How does a small protein grip a surface that is charged, greasy and aromatic all at once? The target is a PLAT domain-containing protein from an unclassified Nonomuraea species, and the binder is a 64-residue minibinder. Where the starting design sits, the target shows basic Arg95, Arg102 and Arg104 close to acidic Glu49 and Glu97, with Pro98, Tyr100 and Val151 among them. A binder has to pair charges, satisfy exposed backbone and still bury some nonpolar surface.

Everything below, structures and outcomes alike, is a structural model's likely but unverified prediction, not a measurement.

Target sequence: MSPDPRNSSQAITTISARIKTGGDGTSDGASGGVDHYKADVYLGITGREYFLARSDVNDFQVGSDHTYVLGDGANVMHPDENDPRKPQRRFGDLRHEPVYLRFRASEETPEDRWHLAAVEVTVTGADGSTLGYSADIGADGIWLGQQTGQVVHLSLGRTETASSSQARASDRALKTAITPVAWQ

Starting binder, the first reference: MLDDFELINLTTGTTYRVEEVDGNGTLRARPDPDDPDNYVIVENLVPTDDPDVYEVGGYRYRRR

The predicted pose of the binder on its target:
Amino acid sequence: MSPDPRNSSQAITTISARIKTGGDGTSDGASGGVDHYKADVYLGITGREYFLARSDVNDFQVGSDHTYVLGDGANVMHPDENDPRKPQRRFGDLRHEPVYLRFRASEETPEDRWHLAAVEVTVTGADGSTLGYSADIGADGIWLGQQTGQVVHLSLGRTETASSSQARASDRALKTAITPVAWQ
Amino acid sequence: MLDDFELINLTTGTTYRVEEVDGNGTLRARPDPDDPDNYVIVENLVPTDDPDVYEVGGYRYRRR
Repeated sequence: MSPDPRNSSQAITTISARIKTGGDGTSDGASGGVDHYKADVYLGITGREYFLARSDVNDFQVGSDHTYVLGDGANVMHPDENDPRKPQRRFGDLRHEPVYLRFRASEETPEDRWHLAAVEVTVTGADGSTLGYSADIGADGIWLGQQTGQVVHLSLGRTETASSSQARASDRALKTAITPVAWQ
Repeated sequence: MLDDFELINLTTGTTYRVEEVDGNGTLRARPDPDDPDNYVIVENLVPTDDPDVYEVGGYRYRRR
């Protein structure tokens, strides 16, 4: 069995996310971009969420290609609150929980969507070793939102298609099936 | 709004309390209610052959 770096207790020093935002919608005129003041994007990794926002760019503007750095060399807002070293996360934390991006629309404009064109996440350890995560977005990208799903899952060195109507229906069925009975 | 329920991560044995957040059906799974920094959003659940077991992002969880 090949060594899996995620079996290691090595400390994570840096997590970086390179995120590309696609264009506007051609058929409905929808904006493909969002402002960090109106909507939020999170990276879920190591059993925790990190807020992806930079004060020196217009986050997720149509056509943008920005890298968000957490931990050592951080360029994000609120770097101490978005630091995988505080509390210290380790490579082993990567193997137990999903890795994903989440789009959260503003309460004022809950119909907003975000056109994601690409995402690559790199985790760097104290000895310089790295692991990469990505999602298979396809050439047309994916639209995250309340109607199309808020979450895209990432895979280590392979692809995962963003949520679909079928996946959203499965989520609803789970909520329905377990709430009335199990928790009376 | 849905009542809270529990999920068990079948790899680690960790139990999560799952709650609806953001007012839009988003599910947040917390292992420790007193630790605001540790949670995972559980969406895109995929049924398995076991009616109580679901996959989220390639990880298996049991509802109880």

In this first model, the binder's Asp22 forms salt bridges with target Arg102 and Arg104, Tyr16 and Tyr61 hydrogen-bond to Glu97, and Tyr59 lies across Arg95, His96, Glu97 and Pro98. Each variant is compared with the reference, the best design so far.

## Variant 1: Gly58Asp

Classify the effect of Gly58Asp, in a binder loop, on predicted interface affinity: enhancing, neutral, or detrimental?

Result: Detrimental, by prediction, so the reference stays. Neither Gly58 nor Asp58 holds a steady target contact, but the whole pose shifts. Leu2, Leu27 and Leu45 gain nonpolar packing on target Trp183 or Gln184, while Asn38 loses its hydrogen bond to Arg89 and Tyr61 loses Glu97. Perhaps the added charge and bulk disturb the loop; the contacts alone do not settle it.

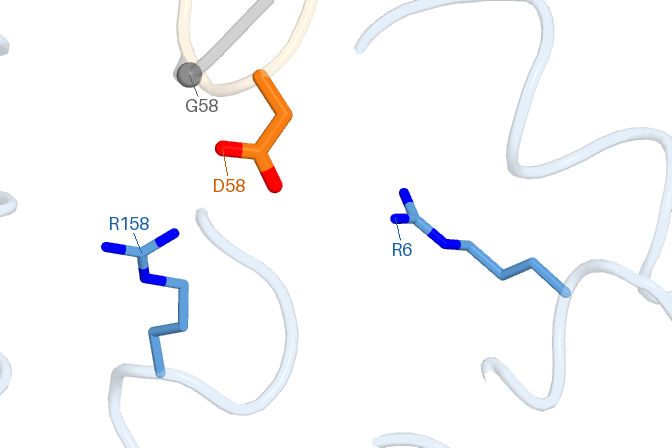
Close-up of Gly58Asp with target Arg6 and Arg158; the old side chain is gray, the new one orange and the target's residues blue. Only one of the repeated predictions is pictured each time, with dashes for its possible hydrogen bonds; only those that persist from model to model count as bonds in the text.

## Variant 2: Leu2Lys/Asp4Asn/Tyr61Leu

If Leu2Lys and Asp4Asn in the N-terminal loop and Tyr61Leu on the last strand were made together, would binding to the target suffer?

Result: Yes, predicted binding would suffer badly, and the reference stays. The model finds no placement it can trust, so there are no new contacts to compare. In the reference, Leu2 and Asp4 lack steady contacts, while Tyr61 hydrogen-bonds to target Glu97. Leucine cannot make that side-chain bond, a likely part of the loss, though the three substitutions are not separated.

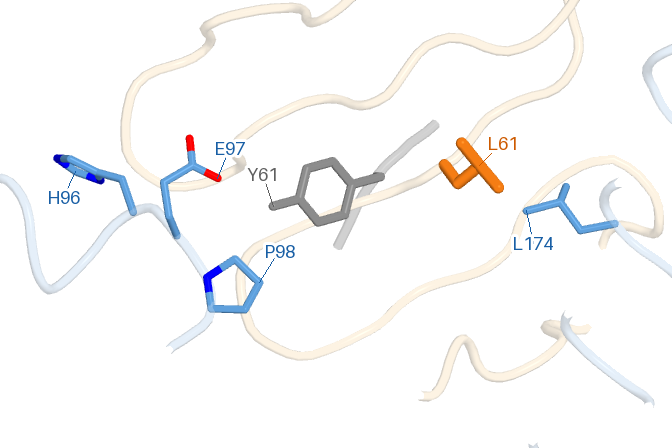
Close-up of Tyr61Leu with target His96, Glu97, Pro98 and Leu174, the variant laid onto the earlier design's pose.

## Variant 3: Tyr39Ala/Leu45Met/Arg63Lys

Would the binder bind better or worse after Tyr39Ala and Leu45Met, both in loops, and Arg63Lys on the last strand?

Result: Worse, according to the model; the reference is unchanged. Tyr39 pairs backbone to backbone with target Gly47 and Arg48, and also hydrogen-bonds to and packs against Glu49. Ala39 keeps only the Gly47 pairing. Positions 45 and 63 have no steady contact before or after. The small alanine side chain probably contributes, but the trial does not isolate it.

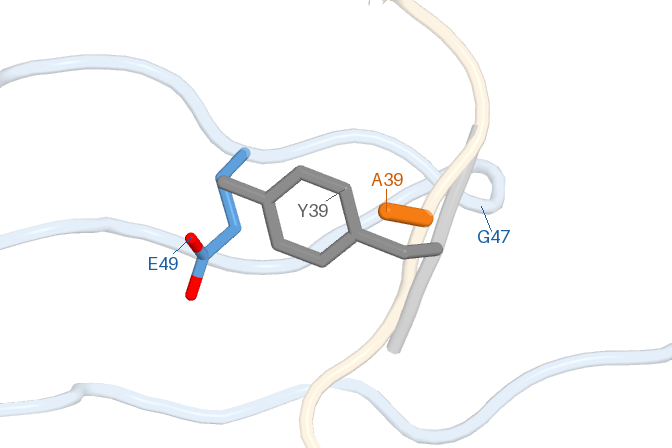
Close-up of Tyr39Ala with target Gly47 and Glu49.

## Variant 4: Tyr16Arg

Classify the effect of Tyr16Arg, on the binder's second strand, on predicted affinity: enhancing, neutral, or detrimental?

Result: Strongly detrimental, as modelled, and the reference stays. Tyr16 both hydrogen-bonds to and packs against target Glu97. Arginine carries the charge opposite to glutamate's, yet the model cannot settle on a pose for this variant. A plausible inference is that charge attraction does not replace what the aromatic ring and hydroxyl supply together.

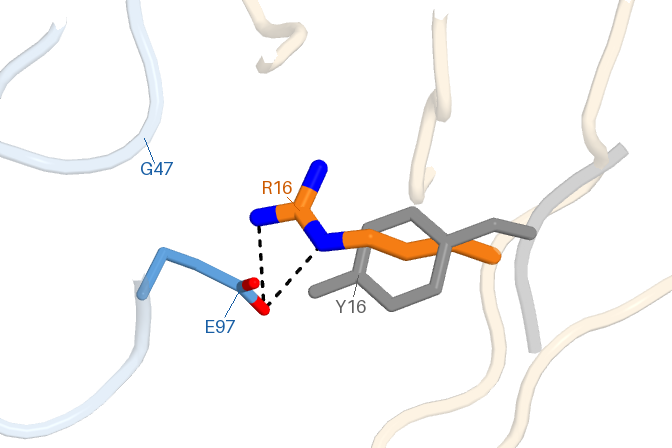
Close-up of Tyr16Arg with target Gly47 and Glu97.

## Variant 5: Asp4Ile

If Asp4Ile were made in the N-terminal loop, would binding suffer?

Result: Yes, binding is predicted to suffer, and the reference stays. Neither side chain has a steady target contact. The one recorded change is elsewhere: Asn44 loses its side-chain hydrogen bond to the backbone of target Val151. How position 4 causes this is not clear from the contacts.

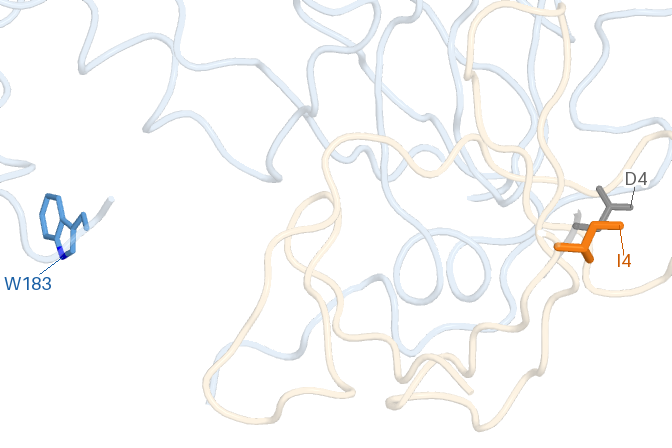
Close-up of Asp4Ile with target Trp183.

## Variant 6: Tyr54Phe

Would the binder bind better or worse after Tyr54Phe, on the fifth strand?

Result: Better, the model predicts, and Tyr54Phe is carried forward into the new reference. The substitution removes a hydroxyl and keeps the ring. Position 54 has no steady target contact either way; the visible gain is binder Asn24 packing against target Gln146. That may help, but it does not fully explain the improvement.

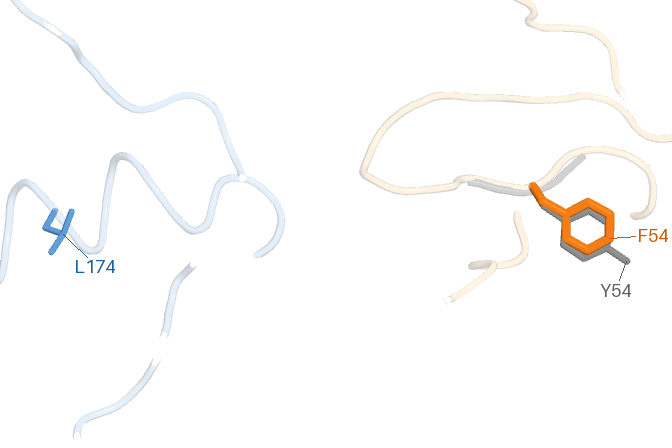
Close-up of Tyr54Phe with target Leu174.

## Variant 7: Asn9Asp/Glu43Val/Tyr59Trp

Classify the combined effect of Asn9Asp on the first strand, Glu43Val on the fourth and Tyr59Trp on the last: enhancing, neutral, or detrimental to predicted affinity?

Result: Detrimental by a wide predicted margin; the reference stays. Again no trustworthy pose emerges. At stake are Asn9's hydrogen bond to the backbone of target His96, Glu43's contacts with Gln150 and Val151, and Tyr59's broad contact from Leu94 to Pro98. Valine cannot replace glutamate's polar side-chain bond, but the blame cannot be divided among the three.

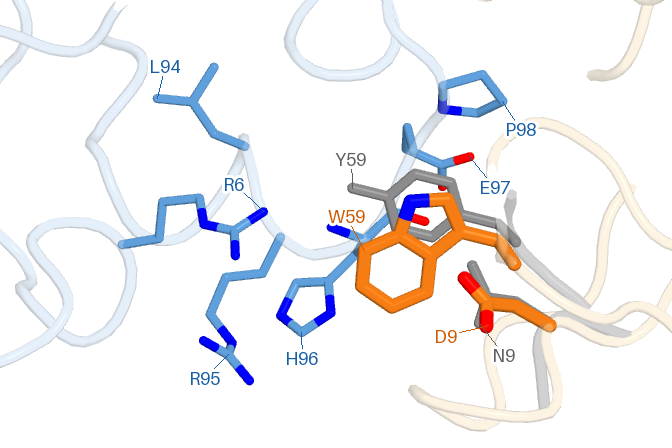
Close-up of Tyr59Trp and Asn9Asp with target Arg6, Leu94, Arg95, His96, Glu97 and Pro98, the variant laid onto the earlier design's pose.

## Variant 8: Asn24Pro/Gly25Arg/Pro31Ser

If Asn24Pro, Gly25Arg and Pro31Ser were made together in binder loops, would binding suffer?

Result: No, predicted binding actually improves, and all three substitutions are carried forward. The pose shifts toward target Trp183: Pro24 pairs with its backbone and packs on Ala182, while Phe5 and Leu27 pack on the tryptophan. Arg25 makes only light contact nearby, and Ser31 hydrogen-bonds to Glu97. The price includes Asp22's salt bridge with Arg102 and Thr26's bond to Gln150. Added nonpolar contact probably outweighs these losses, but no single substitution earns the credit.

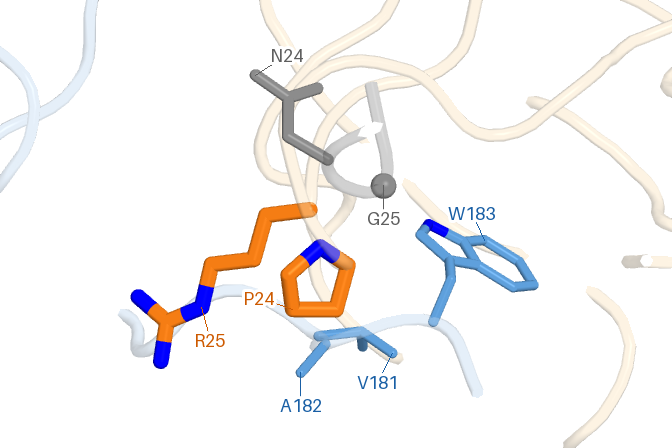
Close-up of Asn24Pro and Gly25Arg with target Val181, Ala182 and Trp183, the old binder laid onto the new pose.

## Variant 9: Arg25Val/Leu45Phe/Phe54Tyr

Would the binder bind better or worse after Arg25Val and Leu45Phe in loops and Phe54Tyr on the fifth strand?

Result: Much worse, apparently, in the model's view; the reference stays. In the reference, Leu45 pairs through its backbone with target Val181 and packs on Trp183, and Phe54 now packs on both. The variant yields no dependable pose. Tyrosine returns a polar hydroxyl to a nonpolar contact, which may hurt, but three changes arrive together.

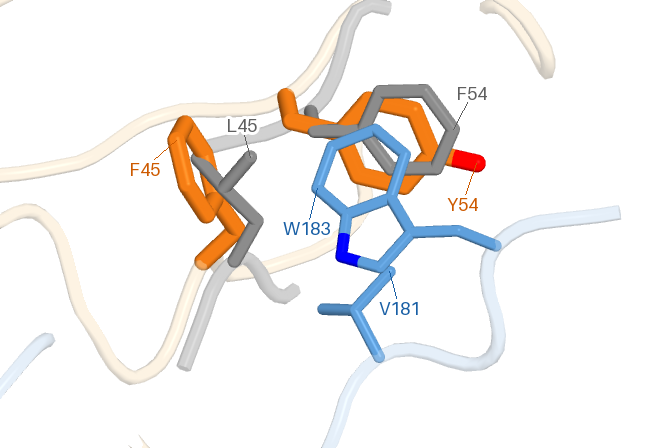
Close-up of Leu45Phe and Phe54Tyr with target Val181 and Trp183.

## Variant 10: Leu27Phe/Leu45Tyr/Phe54Tyr

Classify the effect of Leu27Phe on the third strand, Leu45Tyr in a loop and Phe54Tyr on the fifth strand: enhancing, neutral, or detrimental to predicted affinity?

Result: Detrimental, with a large predicted drop, so nothing is carried forward. All three reference side chains pack on target Trp183; none of the replacements keeps a steady contact. The pose shifts, and Phe5 and Pro24 let go of this region too. Larger or more polar side chains may fit poorly here, though the trial cannot say which matters most.

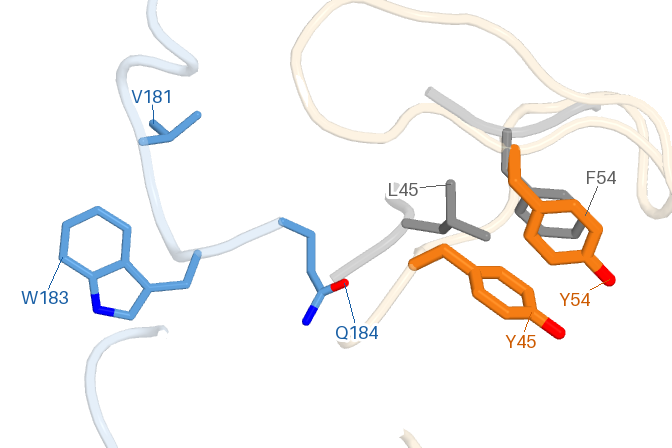
Close-up of Leu45Tyr and Phe54Tyr with target Val181, Trp183 and Gln184.

## Variant 11: Glu20Pro/Val42Ile/Glu43Asp

If Glu20Pro on the second strand and Val42Ile and Glu43Asp on the fourth were made, would binding suffer?

Result: No, binding is predicted to improve, and all three join the reference. Glu20 only grazes target Trp183 and Gln184, whereas Pro20 packs on the tryptophan. Asp43 keeps glutamate's contacts with Gln150 and Val151, and position 42 touches nothing steadily. Elsewhere, Asp22 regains Arg102 and Thr26 regains Gln150, while Pro47 and Arg63 lose packing. Swapping a charge for a nonpolar side chain beside tryptophan is a reasonable partial explanation, not an isolated one.

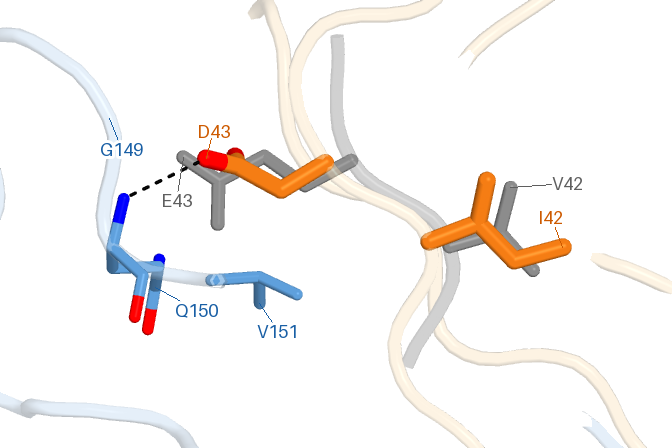
Close-up of Glu43Asp and Val42Ile with target Gly149, Gln150 and Val151.

## Variant 12: Pro24Leu/Asp43Ser/Tyr61Val

Would the binder bind better or worse after Pro24Leu in a loop, Asp43Ser on the fourth strand and Tyr61Val on the last?

Result: Far worse, by prediction; the reference stays. Pro24 loses its backbone pairing with target Trp183, Asp43 loses Gln150 and Val151, and Tyr61 loses a light touch on Pro98. The pose shifts, taking Phe5's packing and Asp22's salt bridge with Arg102 with it. Serine's shorter, uncharged side chain may matter, but the substitutions are not separated.

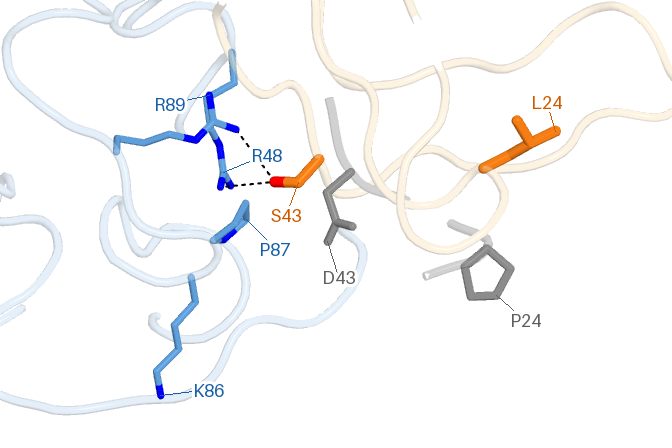
Close-up of Asp43Ser and Pro24Leu with target Arg48, Lys86, Pro87 and Arg89, the old binder laid onto the new pose.

## Variant 13: Arg25Leu/Leu45Trp/Tyr59Lys

Classify the effect of Arg25Leu and Leu45Trp in loops and Tyr59Lys on the last strand: enhancing, neutral, or detrimental to predicted affinity?

Result: Detrimental, and heavily so in the model; the reference stays. Position 25 moves from target Pro180 to Thr179. Trp45 abandons Val181 and Trp183 for Lys175, Ile178 and Thr179. Lys59 gains contacts around His96 and Glu97, but its positive charge lies close to target Arg6, a likely source of repulsion. New contacts evidently do not guarantee a better prediction.

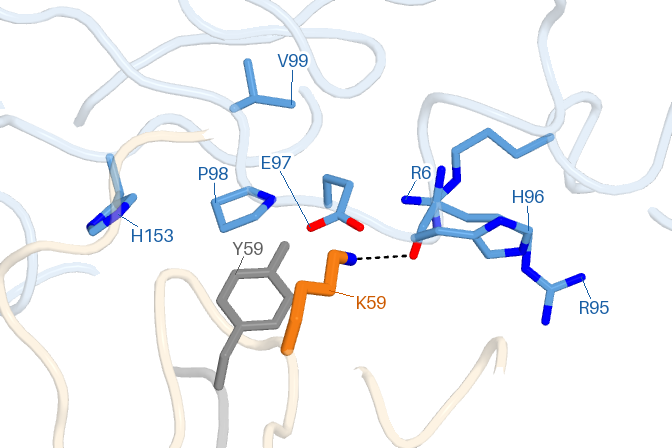
Close-up of Tyr59Lys with target Arg6, Arg95, His96, Glu97, Pro98, Val99 and His153.

## Variant 14: Phe5Leu/Phe54Leu/Gly57Gln

If Phe5Leu on the first strand, Phe54Leu on the fifth and Gly57Gln in a loop were made, would binding suffer?

Result: No, it is expected to hold steady, and with no gain the reference stays. Both leucines keep their phenylalanines' contacts: Leu5 on target Trp183, Leu54 on Val181 and Trp183. Gln57 adds hydrogen bonds and packing around His153, but Asn44 loses its bond to the backbone of Thr148 and Val56 loses His153. Gains and losses may simply offset.

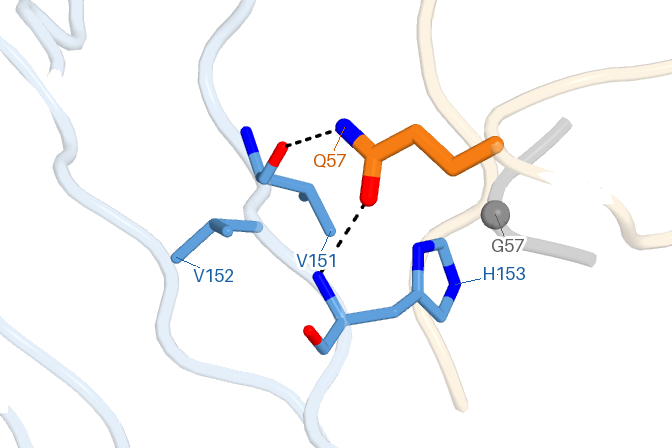
Close-up of Gly57Gln with target Val151, Val152 and His153.

## Variant 15: Arg25Met/Phe54Leu/Arg63Tyr

Would the binder bind better or worse after Arg25Met in a loop, Phe54Leu on the fifth strand and Arg63Tyr on the last?

Result: Worse, the model suggests, so the reference stays. Met25 loses Arg25's packing on target Pro180, and Tyr63 loses a faint contact with Trp183. Leu54 loses Val181 and Trp183, although the same substitution keeps them in the previous variant. Its neighbors therefore seem to matter, and no one change can be blamed.

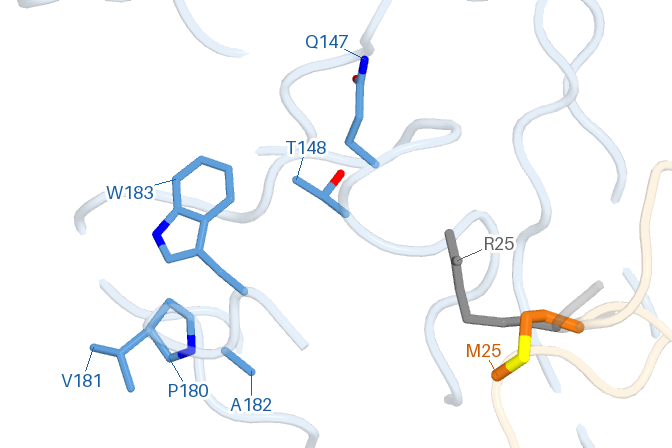
Close-up of Arg25Met with target Gln147, Thr148, Pro180, Val181, Ala182 and Trp183.

## Variant 16: Val56Trp

Classify the effect of Val56Trp, on the fifth strand, on predicted affinity: enhancing, neutral, or detrimental?

Result: Detrimental, by a large predicted margin; the reference stays. Val56 packs only on target His153, while Trp56 reaches Pro98, Tyr100 and Val151 as well. Yet Ile41 loses its packing on Tyr100, Asn44 its bond to Thr148 and Asp22 its backbone bond to Gln146. The bulky ring probably crowds out better-placed neighbors.

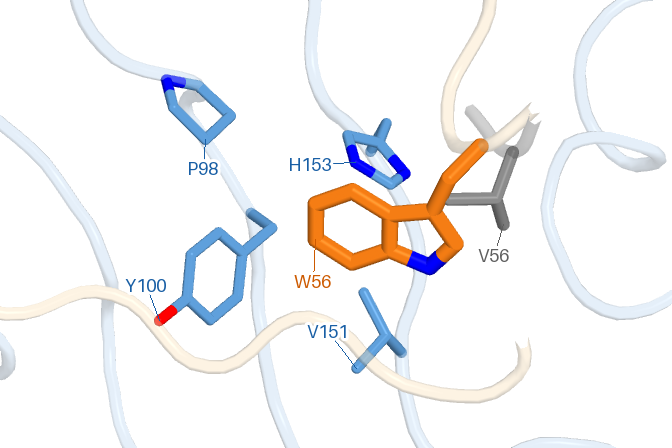
Close-up of Val56Trp with target Pro98, Tyr100, Val151 and His153.

## Variant 17: Leu27Glu

If Leu27Glu were made on the third strand, would binding suffer?

Result: Yes, predicted binding would suffer greatly, and the reference stays. Leu27 packs on target Trp183; Glu27 has no steady contact. The pose shifts, and Phe5 and Pro24 lose the tryptophan too. A charged side chain is likely a poor substitute for a nonpolar one here.

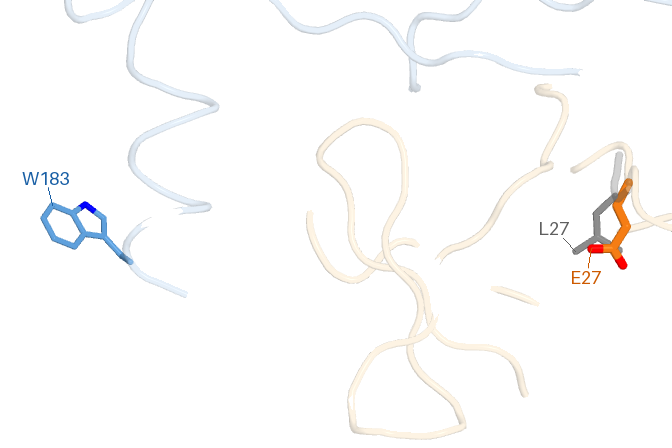
Close-up of Leu27Glu with target Trp183.

## The design that stands

The overall best is the reference formed at variant 11, predicted to bind far better than the start. It carries Glu20Pro, Asn24Pro, Gly25Arg, Pro31Ser, Val42Ile, Glu43Asp and Tyr54Phe.

Final binder: MLDDFELINLTTGTTYRVEPVDGPRTLRARSDPDDPDNYVIIDNLVPTDDPDVFEVGGYRYRRR

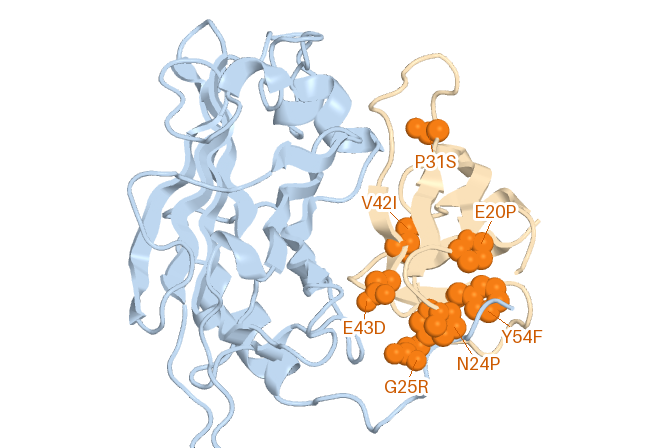
The whole final complex, with the target pale blue, the binder pale orange and the side chains that differ from the start as orange spheres.

## What this target wants from a binder

The predictions favor a nonpolar cluster around target Trp183, built from binder Leu2, Phe5, Pro20, Leu27, Leu45 and Phe54. Position 27 wants a nonpolar side chain: glutamate alone is predicted to be very costly. Every replacement tried at Leu45 sits in a losing combination, so leucine looks safest. At 54, phenylalanine is favored over tyrosine, while leucine gives mixed results.

Around Glu97, Tyr16 should stay aromatic and able to hydrogen-bond, and Ser31 adds a polar partner. Asp22 suits basic Arg102 and Arg104, and an acidic residue at 43 suits Gln150; valine and serine there appear only in losing combinations. Tyr39 and Tyr59 also look worth keeping, with less certainty, since their replacements were never tested alone.

What to avoid, on these predictions, is charge facing Trp183, extra bulk at Val56 and substitutions at Gly58 or Asp4 like those tried, even though neither position touches the target steadily. More contacts at one position do not help if they cost the contacts around it.